The surface this nanobody covers is a patch of loops and adjoining helices around the active site of its target, thioredoxin H2-2 from flowering plants (Mesangiospermae). All structures and outcomes here are computed, so experiments might tell a different story.

The target: MMVINFTASWCGPCRTIEPAIKVLAAKFTDVIFVKIDVDELMSVSEEWKVQTMPTFVLVKKGMEVDKVVGAKKDELQRKIERQRF

The starting nanobody: EVKLVESGGGLVQPGGSLRLSCAASGSVSRLKAMGWYRQTPGKQRDLVADINKRGIVYYGDSVKGRFTISRDNTKNTVYLQMNSLKPEDTAVYYCYGFLSEDGKYWGQGTQVTVSS

In silico complex, binder last:
Amino acid sequence: MMVINFTASWCGPCRTIEPAIKVLAAKFTDVIFVKIDVDELMSVSEEWKVQTMPTFVLVKKGMEVDKVVGAKKDELQRKIERQRF
Amino acid sequence: EVKLVESGGGLVQPGGSLRLSCAASGSVSRLKAMGWYRQTPGKQRDLVADINKRGIVYYGDSVKGRFTISRDNTKNTVYLQMNSLKPEDTAVYYCYGFLSEDGKYWGQGTQVTVSS
């Protein structure tokens, strides 16, 4: 399973949640965490229809299985736990 | 160098609406995002909303669902539509432009007062 973290340099809340994302990555070592800058990889952010920052997309076998919109670390953890196997 | 000019502030009753504008001029092609902060006396500036050239946005939790940020790239202007205004929204609203972590531009601010 993969978690795509859509971020941007201008997004203050994206930087603020980053320590919590690092904790989740250390906790769920069976999950791949990928960070994508929406201003540098524009085609990827368009493909996944990202409109609001930050956005986290949970992916299995190339398909979205869940999404978290906003800097909601507890919601992200719950959804990872639900999907990670 | 970038200049930012705000307009649209004022006095409005609770439940009312205002629309702020911020026009950017100068070396505007280098800005990655534009947006709004607000500040009440004795408090830190709070991020209200920002938007990049492609329309990807962020909203602060206290304004989500009530405020809408938009951008006209041909005029290098961002707008903040503020609906369902509350007395807690009373502040000086500052336009800002984001160049990099070490480079931000600020407008002079416009007062928004929400009072009966």

Residues are numbered sequentially along each chain, not by an antibody scheme. Each design alters the best design so far and is compared with it.

Q: The binder's Tyr58, in CDR2, rests on the target's Pro13. Which is predicted to bind more strongly, Tyr58Leu or the starting design?

A: The variant appears stronger, and the change is kept. Leucine touches the target's Trp10, Cys11 and Met53 as well as Pro13. Its branched side chain probably fits among these nonpolar groups better than a flat ring.

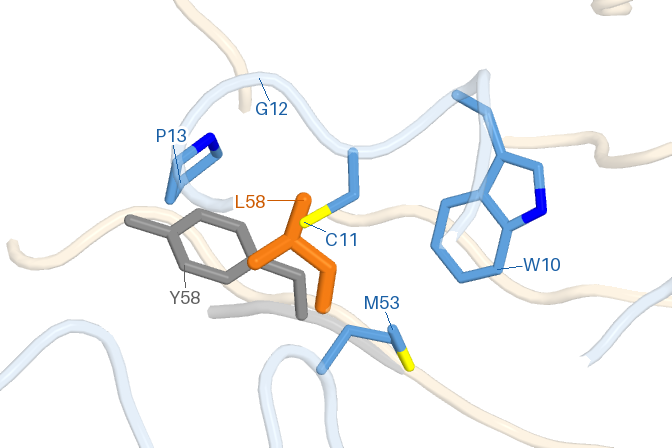
Tyr58Leu beside the target's Trp10, Cys11, Pro13 and Met53, with the old side chain gray, the new one orange and target residues blue. In every panel, a dashed line is a polar contact in that particular model; the text goes by what most predictions agree on, which may be fewer bonds.

Q: The binder's Ile56, also in CDR2, lies against the target's Val38, Gln51, Thr52 and Met53. Could Ile56Thr cost the binder some grip?

A: Yes, the predicted grip loosens greatly, so isoleucine stays. Of those partners, threonine keeps only Met53. It is likely too short and polar for this largely nonpolar spot.

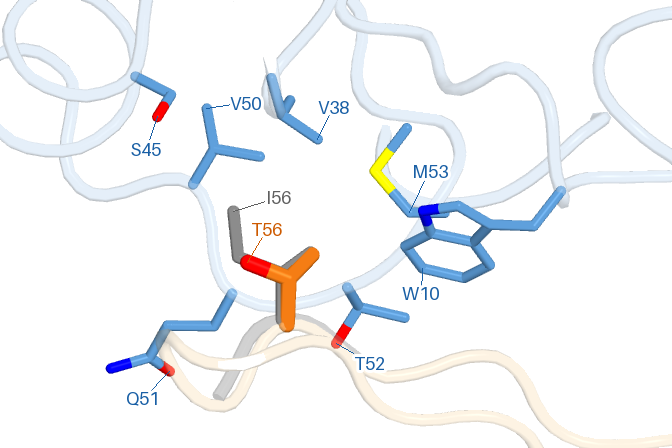
Ile56Thr with the target's Val38, Gln51, Thr52 and Met53.

Q: The binder's Gly103, in CDR3, makes no lasting contact with the target. What is Gly103Leu likely to do to binding?

A: Likely nothing, by the prediction, and glycine stays. Leucine finds no steady partner either, and a greasy side chain presumably earns little with nothing to lie against.

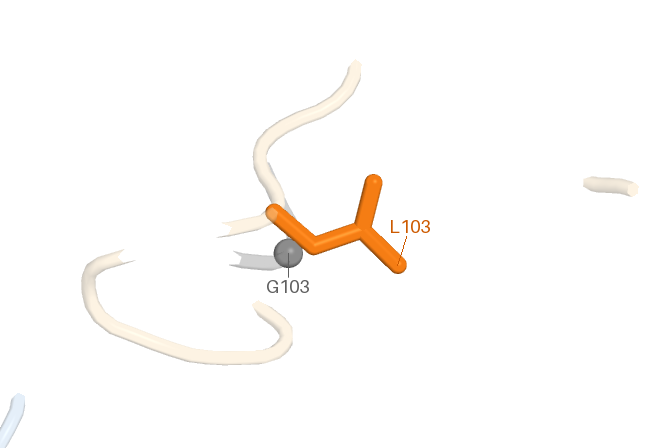
Gly103Leu, with no target residue near enough to draw.

Q: The binder's Arg54, in CDR2, touches the target's Met42, hydrogen-bonds to Ser45 and forms a salt bridge with Glu46. Does Arg54Met do anything to binding?

A: Yes, it strengthens predicted binding and is carried forward. Methionine keeps the contact with the target's Met42 but gives up both polar bonds, so contacts alone do not explain the gain. Perhaps those bonds barely repay the cost of pulling water away from a charged group.

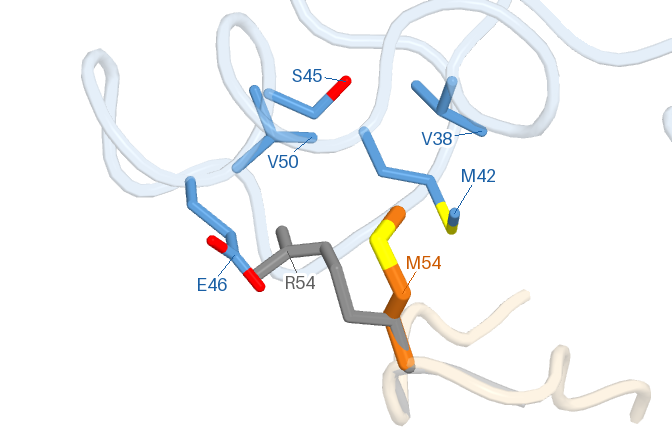
Arg54Met with the target's Met42, Ser45 and Glu46.

Q: The binder's Leu58 sits among the target's Trp10, Cys11, Pro13 and Met53. How does Leu58Phe alter recognition?

A: Modelled recognition worsens sharply, and leucine stays. Phenylalanine reaches only the target's Pro13, just as tyrosine does. This suggests that the trouble is the ring's shape, with or without a hydroxyl.

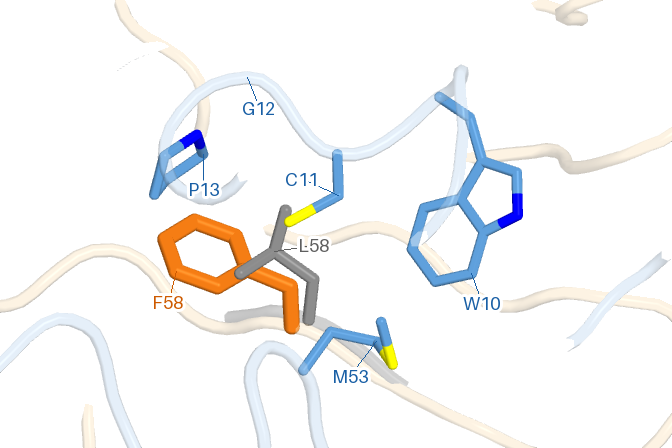
Leu58Phe with the target's Trp10, Cys11, Pro13 and Met53.

Q: The binder's Asn52, in CDR2, leans on the target's Trp10 and hydrogen-bonds to Asp39. Which binds more strongly, Asn52Lys or the best design so far?

A: The best design so far, by a wide predicted margin. The variant cannot be placed on the target with confidence. Lysine might seem a natural partner for aspartate, but it is probably too long to replace a compact amide beside the tryptophan.

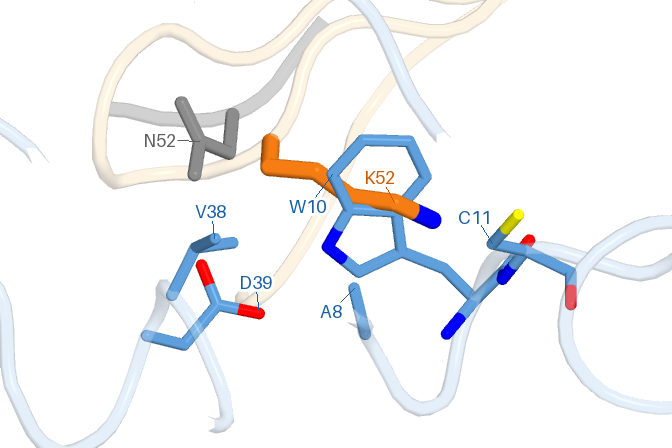
Asn52Lys, laid onto the earlier design's pose, with the target's Trp10, Val38 and Asp39.

Q: The binder's Lys32, in CDR1, only grazes the target's Ser9, Trp10 and Asp39. Could Lys32Ser weaken the binder's hold?

A: Yes, the computed hold is far weaker, so lysine stays. Serine still brushes the target's Trp10 and Asp39, and such faint contacts do not explain so large a loss.

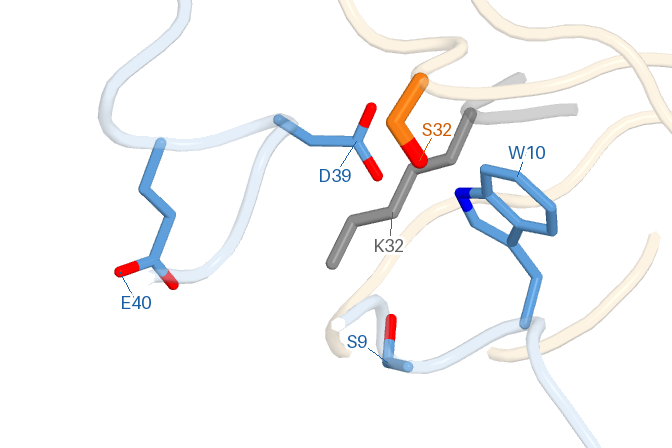
Lys32Ser with the target's Ser9, Trp10 and Asp39.

Q: What is Lys32Thr likely to do, at that same light contact with the target's Ser9, Trp10 and Asp39?

A: Likely diminish binding, and heavily in the prediction, so it is dropped. No reliable arrangement of the complex emerges. Both replacements remove length and positive charge, so lysine may supply attraction to the target's Asp39 or support its own loop.

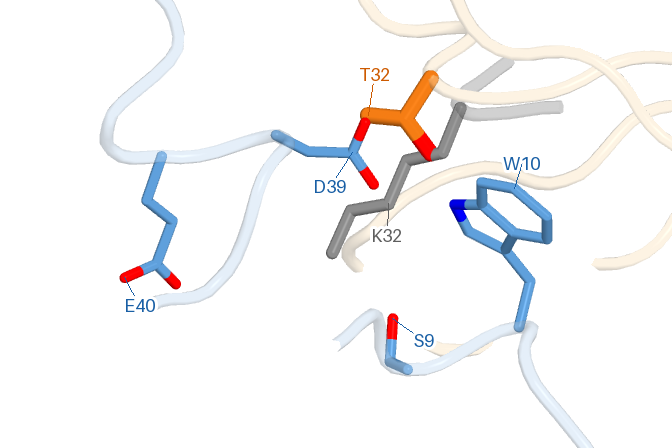
Lys32Thr with the target's Ser9, Trp10 and Asp39.

Q: The binder's Val57, in CDR2, forms backbone-to-backbone hydrogen bonds with the target's Gln51 and Met53 and rests on Thr52. Does Val57Ile make any difference?

A: Yes, it weakens predicted binding, and valine stays. The bond to the target's Gln51 survives and one to Thr52 appears, but the Met53 bond goes. The binder's Ile56 also loses the target's Val50 and Gln51, and Leu58 loses Met53. One extra carbon seems enough to shift the strand.

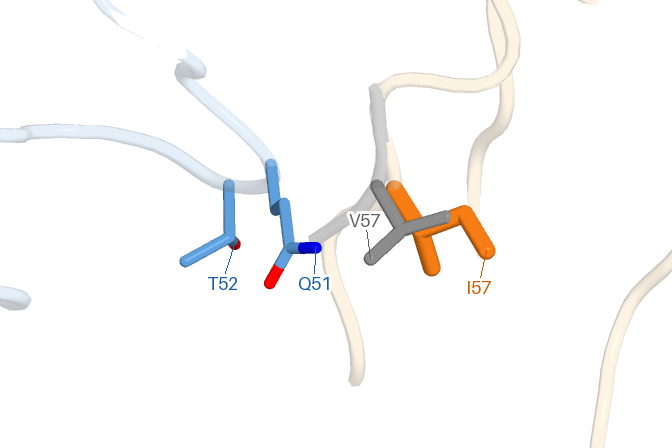
Val57Ile with the target's Gln51 and Thr52.

Q: The binder's Ile56 now touches the target's Val38, Val50, Gln51, Thr52 and Met53. How does Ile56Asn affect recognition?

A: Predicted recognition is much worse, and the change is discarded. The model finds no trustworthy placement for this variant. Asparagine is close to isoleucine in size, which suggests that the spot needs nonpolar character as well as bulk.

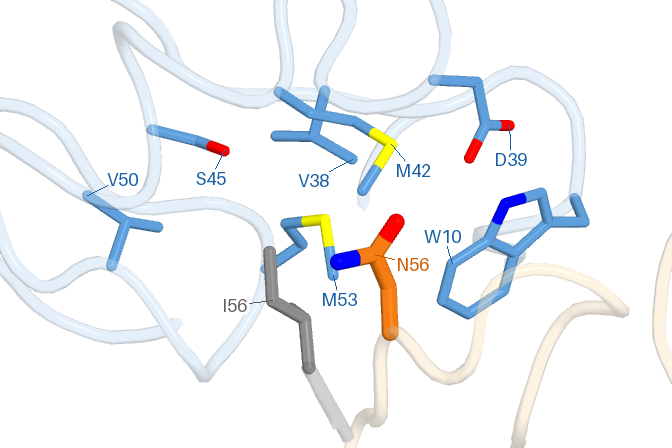
Ile56Asn with the target's Val38, Val50 and Met53.

Q: The binder's Ala33, in CDR1, sits against the target's Trp10. Where does Ala33Gln rank against the best design so far?

A: Far below it in predicted binding, so alanine remains. The variant's position on the target is uncertain. A methyl group probably leaves room for the tryptophan that a long, polar side chain would take away.

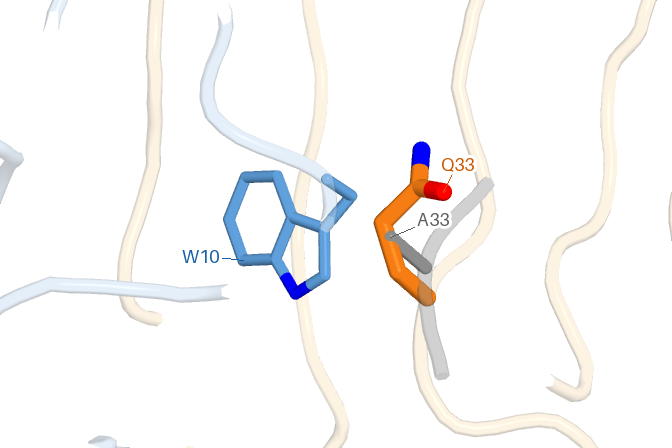
Ala33Gln with the target's Trp10.

Q: The binder's Gly55, in CDR2, hardly reaches the target's Gln51. Could Gly55Val cost any grip?

A: Yes, a great deal in the model, and glycine stays. Valine makes the same faint contact, but the binder's Val57 loses its backbone bond to the target's Met53 and trades its packing on Thr52 for a hydrogen bond. Glycine may permit a turn that valine strains, displacing the strand that follows.

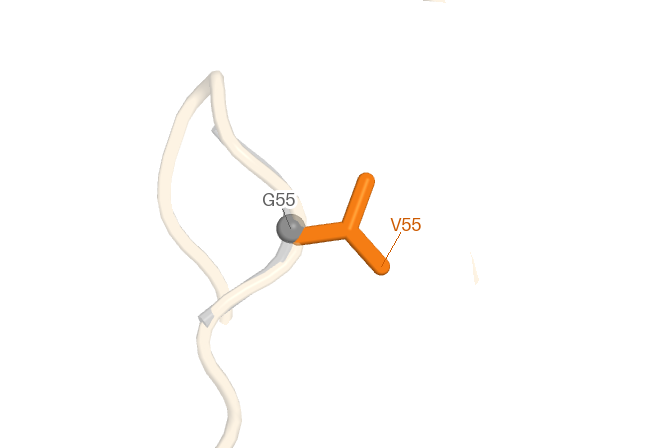
Gly55Val, with no target residue close enough to show.

Q: The binder's Asp50, in CDR2, lies against the target's Trp10. What should we expect from Asp50Leu?

A: Enhanced binding is predicted, and the change is kept. Leucine touches the same tryptophan, so the gain probably comes from chemistry: a hydrocarbon suits the aromatic ring better than a carboxylate partly cut off from water.

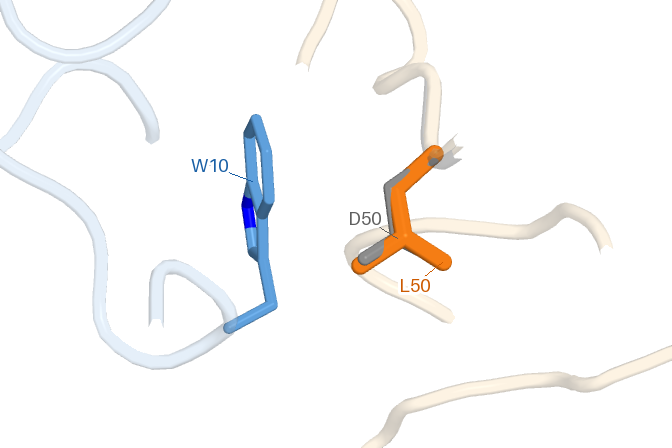
Asp50Leu with the target's Trp10.

Q: Back at the binder's Leu58, which touches the target's Trp10, Cys11, Pro13 and Met53, does Leu58Thr do anything to binding?

A: Yes, computed binding weakens, so leucine stays. Threonine keeps the target's Trp10 and hydrogen-bonds to the backbone of Met53, but loses Cys11 and Pro13. The binder's Leu47 picks up Pro13, while its Ile56 loses the target's Thr52. The new contacts apparently cannot make up for leucine's packing.

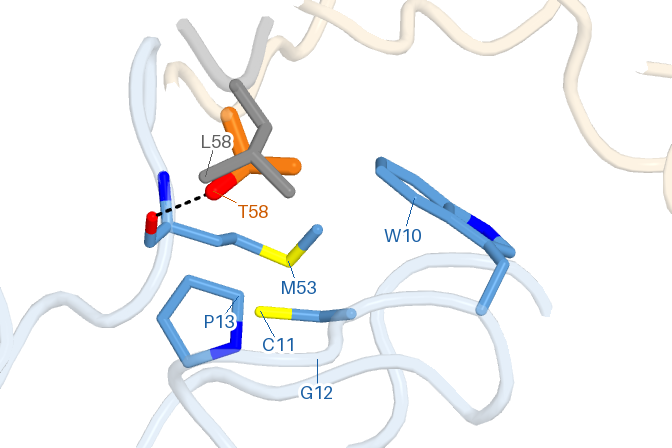
Leu58Thr with the target's Trp10, Cys11, Pro13 and Met53.

Q: With Arg54Met + Asp50Leu in place, the binder's Ile56 contacts the target's Val38, Val50, Gln51, Thr52 and Met53. How does Ile56Thr alter recognition in this setting?

A: Modelled recognition worsens, though less steeply than before, and isoleucine stays. Threonine again holds only the target's Met53. The improved surroundings may cushion the loss, but the missing nonpolar contact still seems to matter.

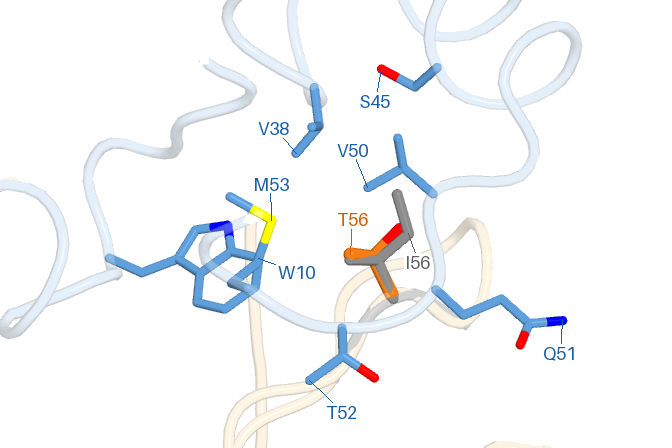
Ile56Thr with the target's Val38, Val50, Gln51, Thr52 and Met53.

Q: The binder's Leu50 rests on the target's Trp10. Which appears stronger, Leu50Tyr or the best design so far?

A: The best design so far is predicted to bind far more strongly, and it stands. Tyrosine still touches the tryptophan, and the binder's Lys32 gains contact with the target's Asp39, so the contacts offer no clear explanation. The ring may simply be too bulky here.

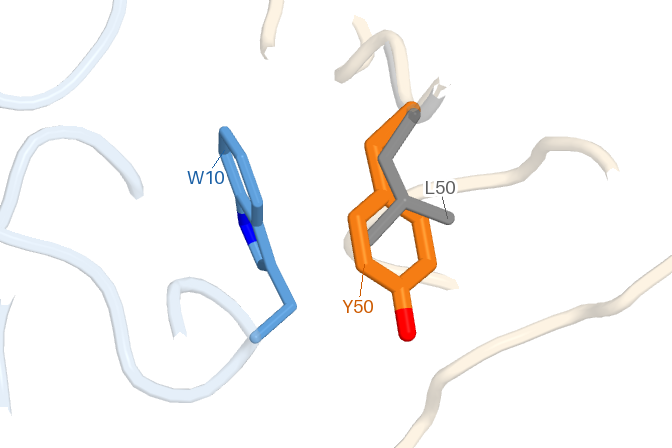
Leu50Tyr with the target's Trp10.

Q: The binder's Val57 pairs its backbone with the target's Gln51 and Met53 and touches Thr52. Could Val57Phe loosen the grip?

A: Yes, the predicted grip loosens, and valine remains. Phenylalanine contacts and hydrogen-bonds to the target's Gln51 and Thr52, but the Met53 bond is lost, and the binder's Leu58 lets go of the target's Trp10 and Met53. As with isoleucine, extra bulk seems to disturb the backbone pairing.

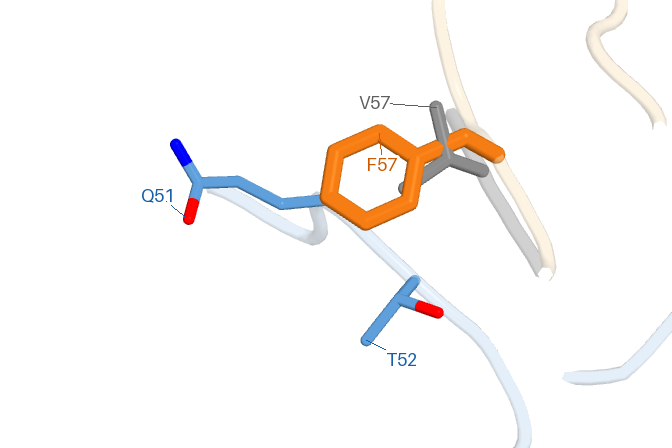
Val57Phe with the target's Gln51 and Thr52.

Q: What is Leu58Ala likely to do, where the binder's leucine meets the target's Trp10, Cys11, Pro13 and Met53?

A: It is predicted to diminish binding greatly, and is set aside. Alanine only skims the target's Trp10, Cys11 and Met53. Again the binder's Leu47 takes up the target's Pro13 and its Ile56 loses Thr52. Alanine probably leaves empty the space that leucine fills.

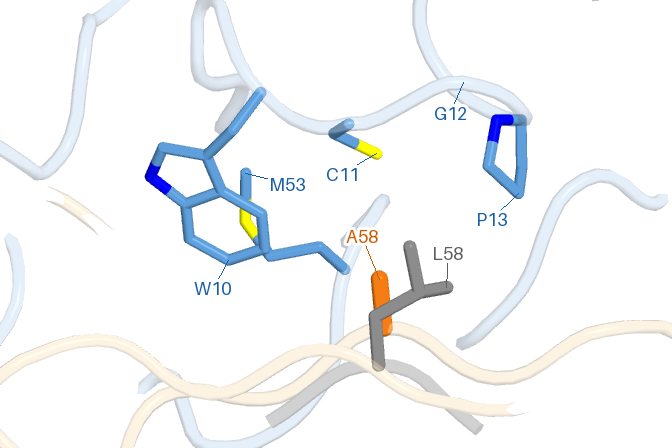
Leu58Ala with the target's Trp10, Cys11, Pro13 and Met53.

Q: The binder's Glu101, in CDR3, forms a salt bridge with the target's Arg15. Does Glu101Asp do anything at all?

A: Not really, it is neutral in the prediction, and glutamate stays. Aspartate makes the same salt bridge, so this contact seems to tolerate a shorter acid.

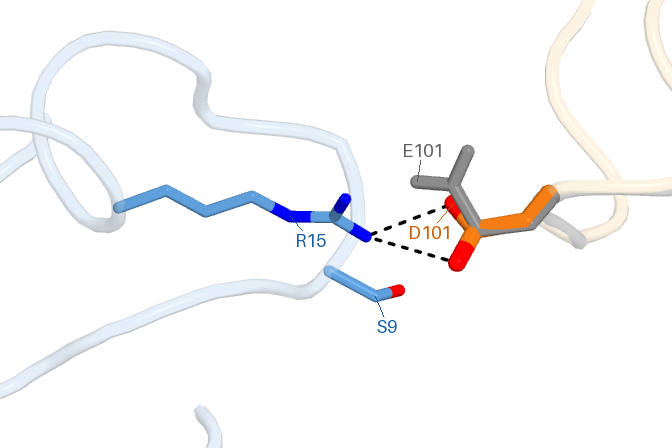
Glu101Asp with the target's Ser9 and Arg15.

The best design overall carries Tyr58Leu + Arg54Met + Asp50Leu. It is predicted to bind far better than the start, and its interface is modelled with confidence.

Its sequence: EVKLVESGGGLVQPGGSLRLSCAASGSVSRLKAMGWYRQTPGKQRDLVALINKMGIVLYGDSVKGRFTISRDNTKNTVYLQMNSLKPEDTAVYYCYGFLSEDGKYWGQGTQVTVSS

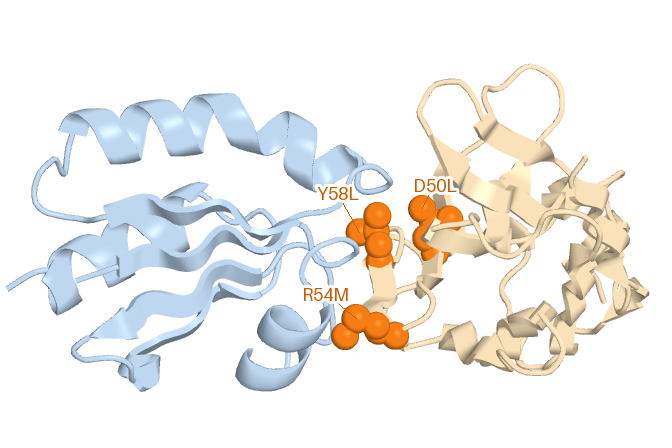
The whole final complex, with the target pale blue, the binder pale orange and the side chains that differ from the start as orange spheres.

So what does this target want? The predictions favor a close, largely nonpolar fit around its Trp10, supplied by the binder's Ala33, Leu50, Asn52, Leu58 and Phe98. Binder position 33 does better small, and position 52 with a compact amide that bonds to the target's Asp39. At 50 and 58, leucine beats both the aromatic and the smaller or polar residues tried.

Along the target's loop from Val50 to Met53, the predictions favor the binder's hydrophobic Ile56 and a Val57 small enough to preserve backbone pairing, with Gly55 ahead of them. Methionine is preferred to arginine at binder position 54, against the target's Met42, and either acid serves at 101, opposite the target's Arg15.

The changes to avoid, by these predictions, are rings at binder positions 50 and 58, short side chains at 58, polar ones at 56, and larger ones at 33, 52, 55 and 57. The binder's Lys32 is also best kept, however slight its contacts look.